Target, small ribosomal subunit protein bS6 from Thermaceae: MPQYDLNVILSPNLDPAQIALEKDQIQAALERYKASVKHLDEWGSRRLAYPIEKDREGYFLMYTVEMEKEAANPLEKELLLRDNVRRVMIVRERQEAKVSKRSQAQRV

Starting nanobody: QVQLQESGGGLVQAGGSLRLSCKASGIILSGLMTTWYRQAPGKERELVALIIPEGYGNTVDSVKGRFTISRDNVQNTVYLEMNNLKPEDTAVYYCNAFNMRTGEDYWGQGTQVTVSS

Modelled complex:
């Protein structure tokens, strides 16, 4: 089963209980799409290279997951349902190529 | 030939309700992920709600408690029930069906929802 980097940026203004809730929701979504977490590197608050909606910071959760390639789009859609999830980036172990394809998918 | 046809849009006063339908032909929605998006003038298209083949449905937080997504497998139709509508819900609403096995997706033409204050 292929591995993916799942990078989630949460709102910067969350308290620890709200962060825990968002992490629980992410876990539920991962289970729904049969994704297994290999590793979570919780980076926490970081400055953004450019603002996302008026925020200059975000709370970073860096997952490594195993899942079928077809799960990536539905998983991304589900995670973005939540207001506190500001950005989701899913990259197969070759991050440069996936980032470019994401930009192309929004041309139309 | 695959078609998704949205219907049920229209003009409604704030606080009112509408039910949008996304009827499919040429594909079976019960095996697909169906998503509603909306696009207001001058804004980017945004996610509203989704339902997966297993029947789990959910919405974005901004419409939580007001909108409900459901699927009727006999009619091959996905619905978006919209209650307590607000002027900020004014948009063209689009239905998307996504095949999680193949990666293919299909789009409808959209239906206009206009909420007057």
């Amino acid at each position: 089963m292929p591995q993916y980097d799942l990078n989630v940026i949460l709102s910067p203004n969350l308290d620890p209980a709200q962060i825990a809730l968002e992490k629980d929701q992410i876990q539920a979504a991962l289970e729904r799409y049969k994704a297994s977490v290999k590793h979570l590197d919780e980076w926490g608050s970081r400055r953004l290279a450019y603002p996302i909606e008026k925020d200059r910071e975000g709370y970073f959760l860096m997952y490594t997951v195993e899942m079928e390639k077809e799960a990536a789009n539905p998983l991304e859609k589900e995670l973005l349902l939540r207001d506190n999830v500001r950005r989701v980036m899913i990259v197969r172990e070759r991050q440069e190529a996936k980032v470019s394809k994401r930009s192309q998918a929004q041309r139309v | 030939q695959v078609q998704l046809q949205e219907s049920g849009g229209g003009l409604v006063q704030a606080g009112g309700s509408l039910r949008l339908s996304c009827k499919a032909s040429g594909i079976i929605l019960s095996g697909l992920m169906t998503t509603w998006y909306r696009q207001a003038p001058g804004k980017e298209r945004e996610l509203v709600a989704l339902i997966i083949p297993e029947g789990y449905g959910n919405t974005v937080d901004s419409v939580k408690g007001r909108f409900t997504i459901s699927r009727d497998n006999v009619q091959n139709t996905v619905y978006l029930e919209m209650n307590n509508l607000k002027p900020e819900d004014t948009a063209v609403y689009y239905c998307n069906a996504f095949n999680m096995r193949t990666g293919e997706d299909y789009w409808g033409q959209g239906t206009q929802v206009t909420v007057s204050s």

The site was a mostly helical patch of the target, made up of R32 and Y33, a stretch including E70, A71, N73, P74, K77, E78 and L81, and the loop residues R82 and D83. In the starting design, the nanobody's CDR2 lay against R32, Y33, K77, E78 and L81, while CDR1 and CDR3 met around P74 and K77. Framework residues reached K77 and L80 through D83. Both chains are numbered sequentially, with no antibody numbering scheme.

All structures and binding effects here were computed, and however plausible, none was measured.

## Step 1: Y56K

With Y56K in CDR2, predicted affinity was lower than for the starting design. The tyrosine had rested against the target's R32 and E78, and the lysine variant could not be placed reliably. Lysine might in principle pair with E78, but it lacks a flat ring and would bring positive charge near R32.

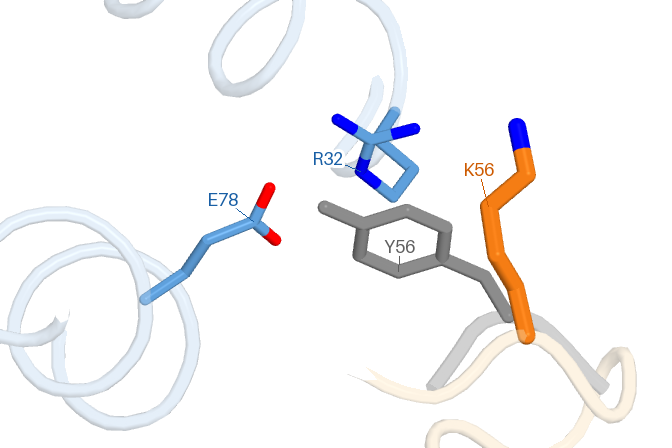
Y56K laid onto the earlier design's pose near R32 and E78, with the old side chain gray, the new one orange and target residues blue. Only one of the repeated predictions is pictured each time, with dashes for its possible hydrogen bonds; the description keeps to bonds found in a majority of the models.

## Step 2: T59S and M100Y

The pairing of T59S in CDR2 and M100Y in CDR3 ranked worse than the start. The binder's T59 had only grazed target L81, whereas M100 lay against target Y33 and P74. A rigid ring may fit there less easily than flexible methionine, but with two substitutions and no dependable model of the complex, the cause stayed open.

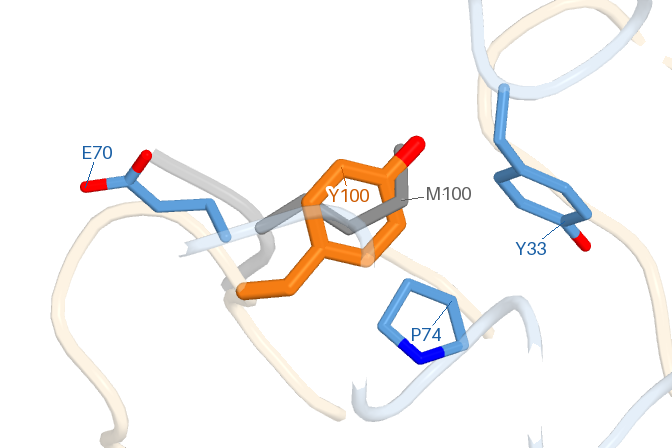
M100Y with target residues Y33, E70 and P74.

## Step 3: I52A and E54D

Predicted binding improved with I52A and E54D, both in CDR2, and this design became the current lead. Isoleucine had touched the target's R32 and Y33, and alanine kept the Y33 contact. At position 54, glutamate had found no steady partner, but the shorter aspartate formed a salt bridge with R32. Less bulk at 52 may have let the acid and the arginine meet, though neither substitution was tested alone.

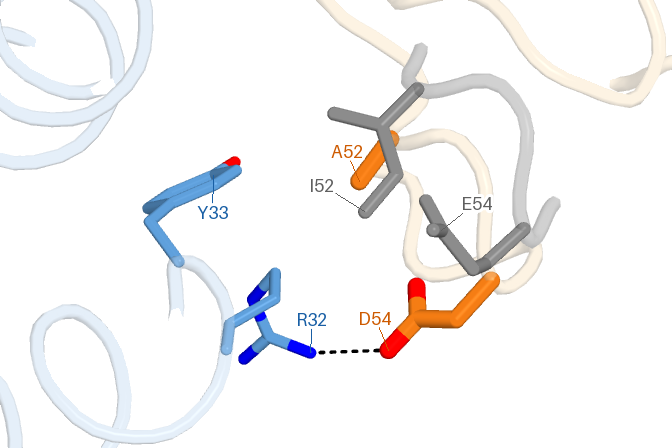
I52A and E54D with target residues R32 and Y33.

## Step 4: T59M

T59M sent computed binding sharply down, and no convincing bound arrangement emerged. The threonine's marginal contact with target L81 hardly explained so large a loss. Its short, branched side chain may instead have supported the binder's own structure where CDR2 joins the framework.

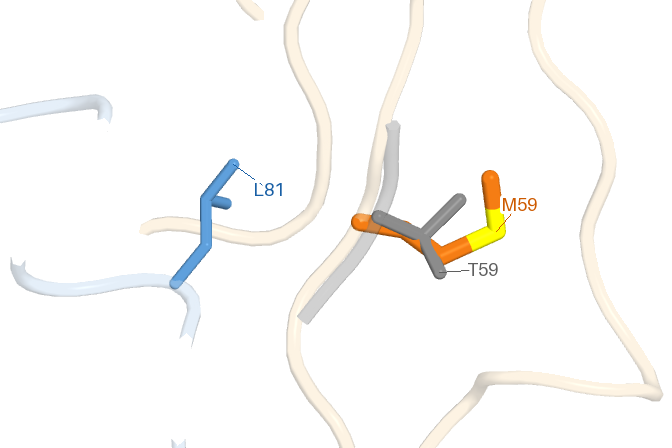
T59M with target residue L81.

## Step 5: F98Y

F98Y in CDR3 scored above the current lead and was carried forward. Phenylalanine had sat against the target's N73 and P74. Tyrosine preserved both contacts, reached E70 as well and made a hydrogen bond to its backbone. The added hydroxyl seemed to supply a polar anchor at no cost to the ring's fit.

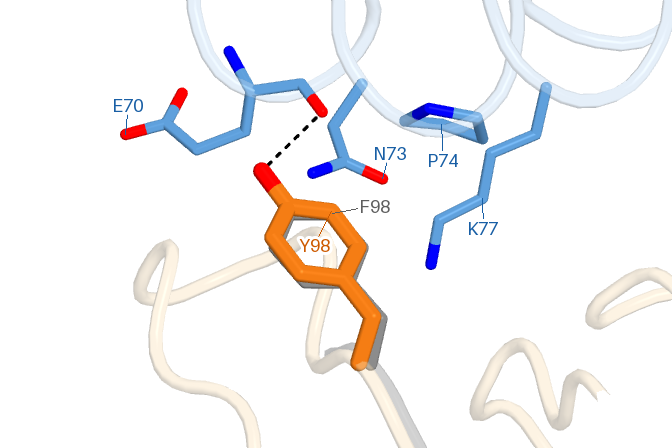
F98Y with target residues E70, N73, P74 and K77.

## Step 6: A52P and T59I

Predicted affinity was much lower with A52P and T59I. Proline touched the target's R32 where alanine had touched Y33, and isoleucine, like threonine, only brushed L81. The binder's Y56 and N58 gained hydrogen bonds to target R32 and E78 respectively, but Y56 lost its packing against E78 and M100 left A71. Proline may have reshaped CDR2, although T59I could equally have been responsible.

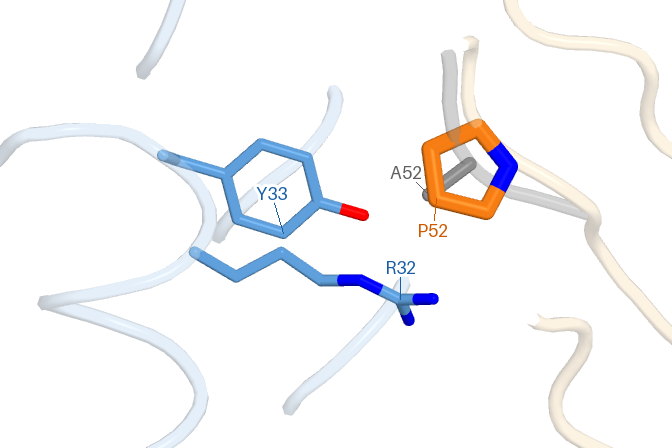
A52P with target residues R32 and Y33.

## Step 7: Y56E and G103L

Together, Y56E and the CDR3 substitution G103L ranked far worse. The variant's position on the target was uncertain. Glutamate removed the ring that had met target R32 and E78 and risked repelling the latter. Leucine added bulk where glycine had skimmed target E70, and might also have restricted the loop's backbone.

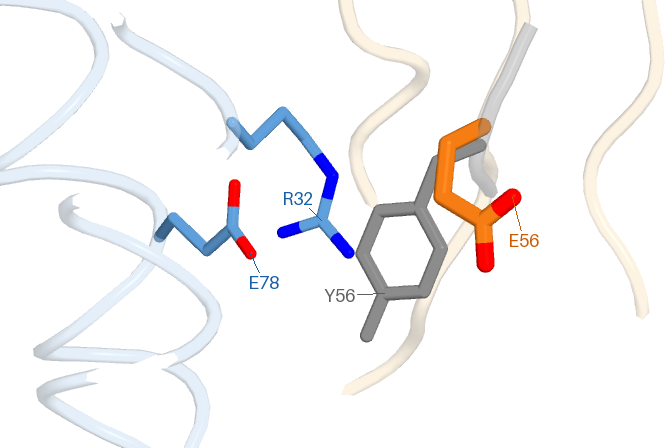
Y56E with target residues R32 and E78.

## Step 8: N58D and D105E

Computed binding went up with N58D in CDR2 and D105E in CDR3, making this the current lead. Aspartate 58 leaned on target L81 just as asparagine had. Position 105 had lacked a steady contact, and the longer glutamate now came just within reach of target N73 and K77. An acid nearer that lysine could be favorable, but such light contacts did not establish which substitution helped.

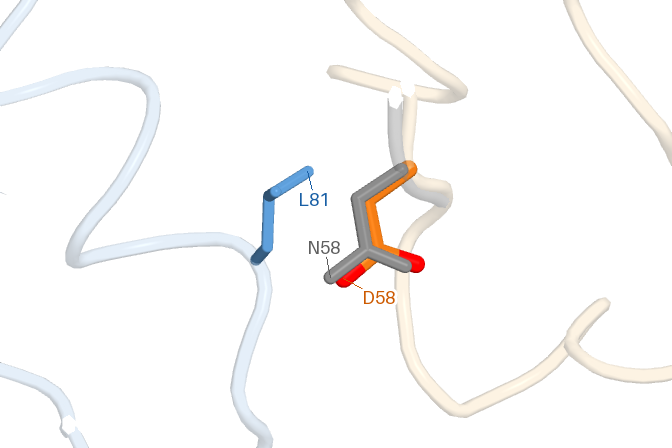
N58D with target residue L81.

## Step 9: Y98Q and G103P

Y98Q with G103P greatly reduced predicted binding. Glutamine made hydrogen bonds to the target's N73 and K77, but gave up tyrosine's packing and its bond to the E70 backbone. Proline lost glycine's faint touch on E70. Elsewhere, the binder's T35 lost a hydrogen bond to target K77, L47 drew away from that lysine, and D54 no longer packed against R32. The new polar contacts apparently could not offset losing the ring, stiffening the loop, or both.

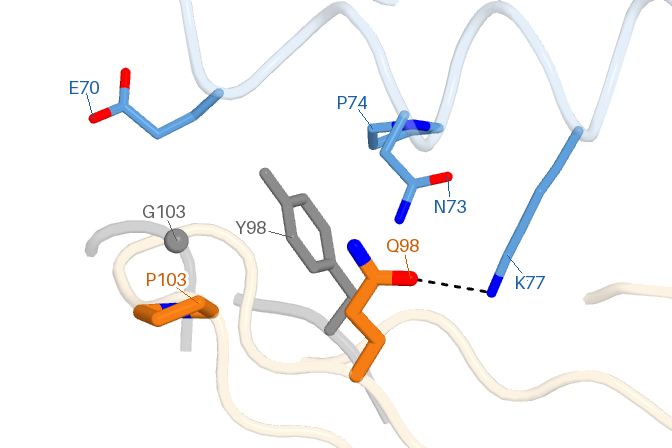
Y98Q and G103P with target residues E70, N73, P74 and K77.

## Step 10: T35I and D58M

The variant carrying T35I in CDR1 and D58M scored far below the current lead. Both put hydrophobic side chains in place of polar ones: isoleucine could not reproduce threonine's hydrogen bond to target K77, and methionine was longer than the aspartate beside target L81. Without a trustworthy complex, their effects could not be separated.

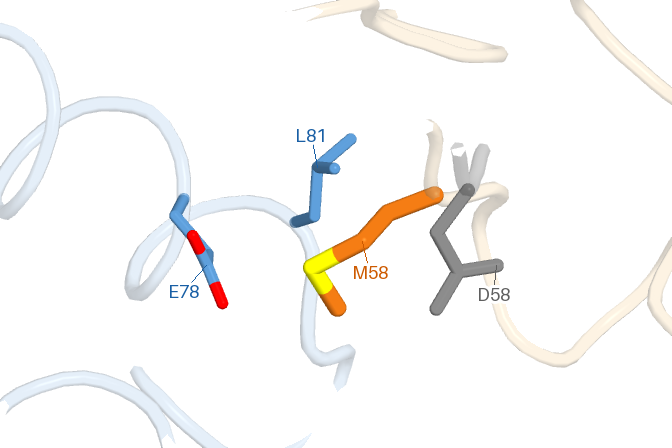
D58M with target residues E78 and L81.

## Step 11: A52Y

A52Y made predicted affinity much lower, leaving no well-defined binding mode. Alanine had fitted against the target's Y33 with only a methyl group. A tyrosine ring probably needed more room than this part of the interface offered.

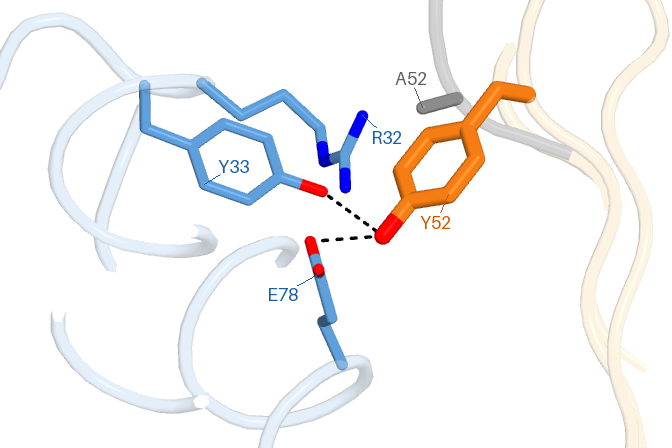
A52Y with target residues R32, Y33 and E78.

## Step 12: T59Y

The design ranked far worse with T59Y. Tyrosine made no more of target L81 than threonine had, but the binder's neighboring V60 lost its contact with L81, and D61 lost its backbone-to-backbone hydrogen bond to the same residue. The binder's M33 gained a contact with target K77 while T35 lost its bond there. This suggested that position 59 mattered indirectly, by positioning the adjacent framework.

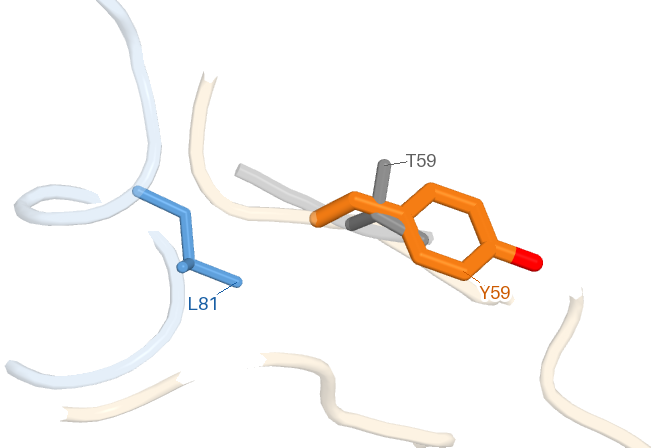
T59Y with target residue L81.

## Step 13: M33V

M33V in CDR1 improved predicted binding and gave a new current lead. Methionine had touched the target's Y33 and P74, and valine kept only P74. Around target K77, the binder's T35 exchanged its hydrogen bond for a packing contact, and E105 formed a salt bridge. The binder's D58 also moved off L81. The smaller side chain may have allowed the loops to settle more favorably around the lysine.

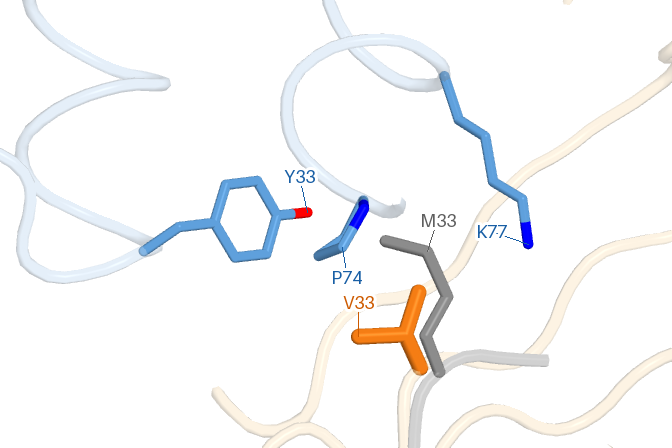
M33V with target residues Y33, P74 and K77.

## Step 14: N96F and Y98N

Computed binding fell steeply with N96F and Y98N in CDR3. Asparagine 96 had hydrogen-bonded to target K77, whereas phenylalanine made no lasting contact. At 98, tyrosine's hold on target E70, N73 and P74 shrank to a slight touch on P74. The binder's D58 returned to L81, but T35 lost its contact with K77 and E105 its salt bridge. The pair thus weakened both the polar surroundings of the lysine and the aromatic contact nearby.

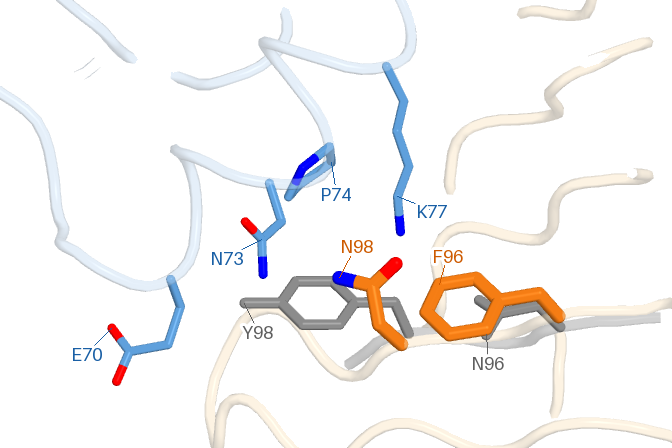
Y98N and N96F with target residues E70, N73, P74 and K77.

## Step 15: Y56F

Predicted binding was essentially unchanged by Y56F, and the current lead kept its tyrosine. Phenylalanine lay against the same target residues, R32 and E78. The ring therefore appeared to do the work at this position, with the hydroxyl adding little, unlike at position 98.

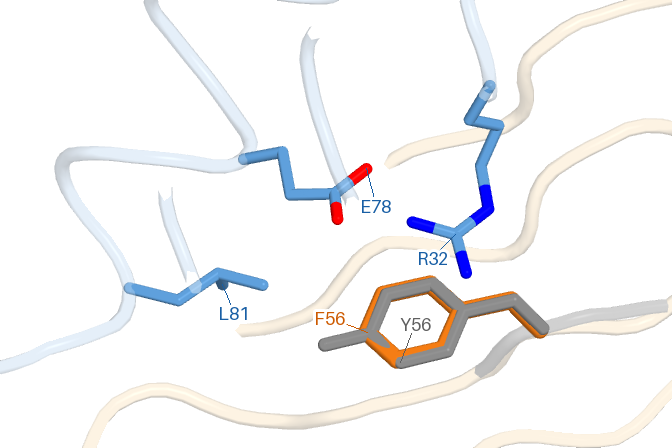
Y56F with target residues R32, E78 and L81.

## Step 16: Y56L and T59A

Y56L combined with T59A scored below the current lead. Leucine scarcely reached the target's R32 and lost E78, while alanine remained at the fringe of L81. The binder's T35, L50 and D54 lost packing against target K77, E78 and R32 respectively, and its K64 came near the similarly charged target R82. Leucine seemed a poor stand-in for a ring, though T59A may have contributed.

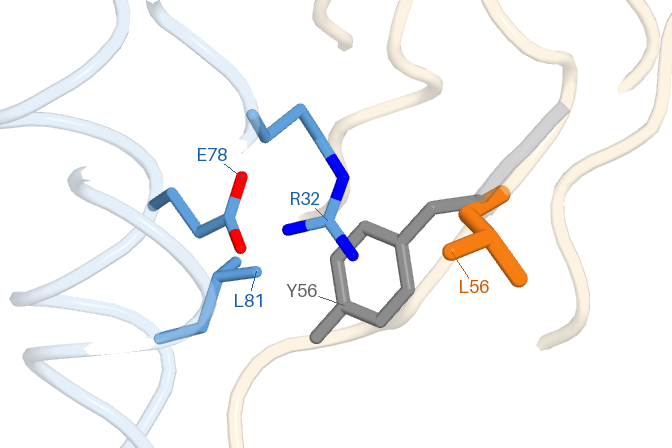
Y56L with target residues R32, E78 and L81.

## Step 17: A52L

A52L caused a large drop in predicted affinity. Leucine touched the target's R32 and Y33, as alanine did in the current lead, but the binder's D54 lost both its packing and its salt bridge with R32. The binder's T35 switched back to hydrogen bonding with K77, and D58 regained L81. As with the original isoleucine, a bulky residue at 52 coincided with no salt bridge from 54, which pointed to crowding.

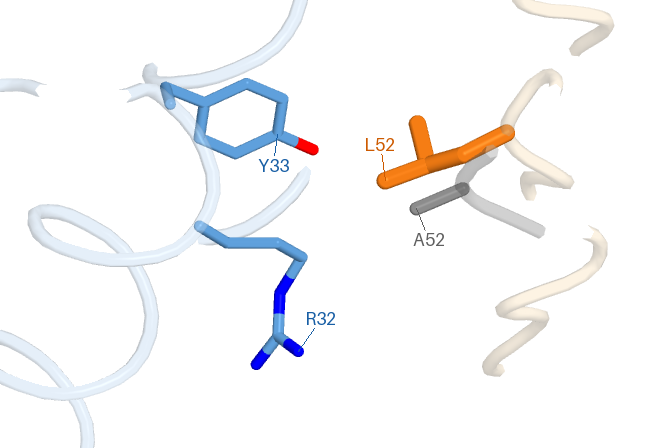
A52L with target residues R32 and Y33.

## Step 18: L50D

With L50D in CDR2, predicted binding was severely reduced. No reliable placement on the target was found. Leucine had spanned target L81 and the side chains of K77 and E78, whose stems offer nonpolar surface despite their charged tips. Aspartate would strip away that hydrophobic contact and probably bury a charge next to E78.

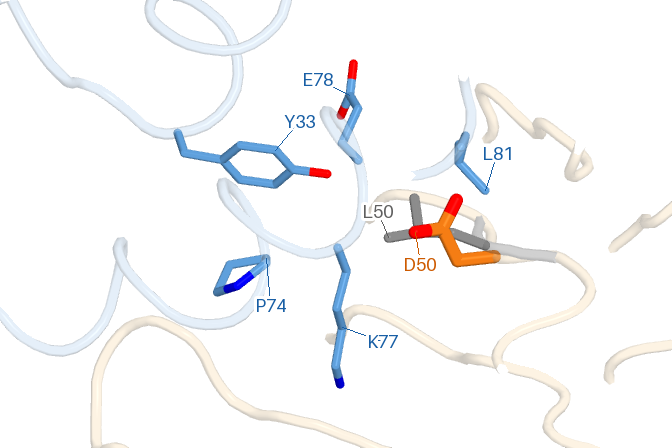
L50D laid onto the earlier design's pose, with target residues Y33, P74, K77, E78 and L81.

## Step 19: D54E and Y98E

D54E and Y98E together ranked worse than the current lead. Glutamate 54 still touched target R32 but lost the salt bridge. Glutamate 98 hydrogen-bonded to target N73 and formed a salt bridge with K77, yet abandoned E70 and P74, and the binder's T35 lost its contact with K77. The new ion pair evidently did not make up for the combined losses.

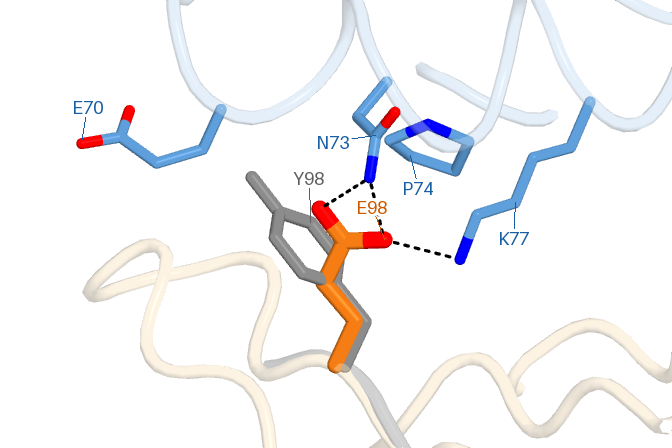
Y98E with target residues E70, N73, P74 and K77.

## The final design

The best design overall came from step 13 and carried M33V, I52A, E54D, N58D, F98Y and D105E. It ranked far better than the start, and its interface was modelled with confidence.

Final sequence: QVQLQESGGGLVQAGGSLRLSCKASGIILSGLVTTWYRQAPGKERELVALIAPDGYGDTVDSVKGRFTISRDNVQNTVYLEMNNLKPEDTAVYYCNAYNMRTGEEYWGQGTQVTVSS

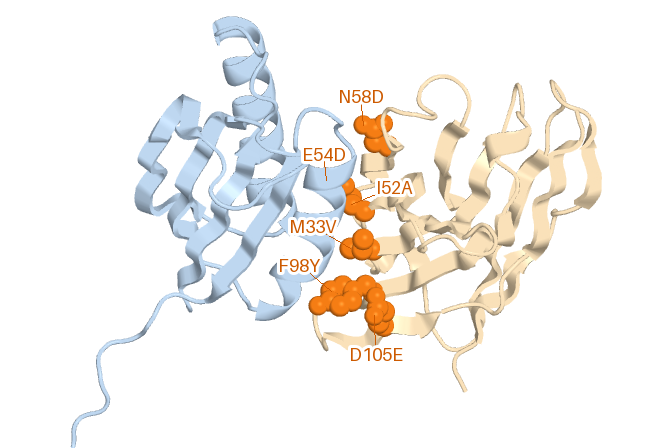
The whole final complex, with the target pale blue, the binder pale orange and side chains that differ from the start as orange spheres.

Against the target's R32, Y33 and E78, the predictions favored a small alanine at binder position 52, a short aspartate at 54 to pair with the arginine, and an aromatic ring at 56, either tyrosine or phenylalanine. Around target E70, N73 and P74, they favored tyrosine at 98, offering both a ring and a backbone hydrogen bond, and compact valine at 33, with M100 retained nearby.

Target K77 was best served in the models by a mixture: packing from the binder's T35, L47 and L50, a hydrogen bond from N96 and a salt bridge from E105. Target L81 was met by the hydrophobic L47, L50 and V60 and by the backbone of D61, contacts that were present from the start.

The predictions argued against bulk at 52, charge at 50 or 56, and trading the ring at 98 for a smaller polar group, although those trades always came with a second substitution. They also favored leaving T59 alone: it hardly met the target, yet every design that replaced it ranked worse.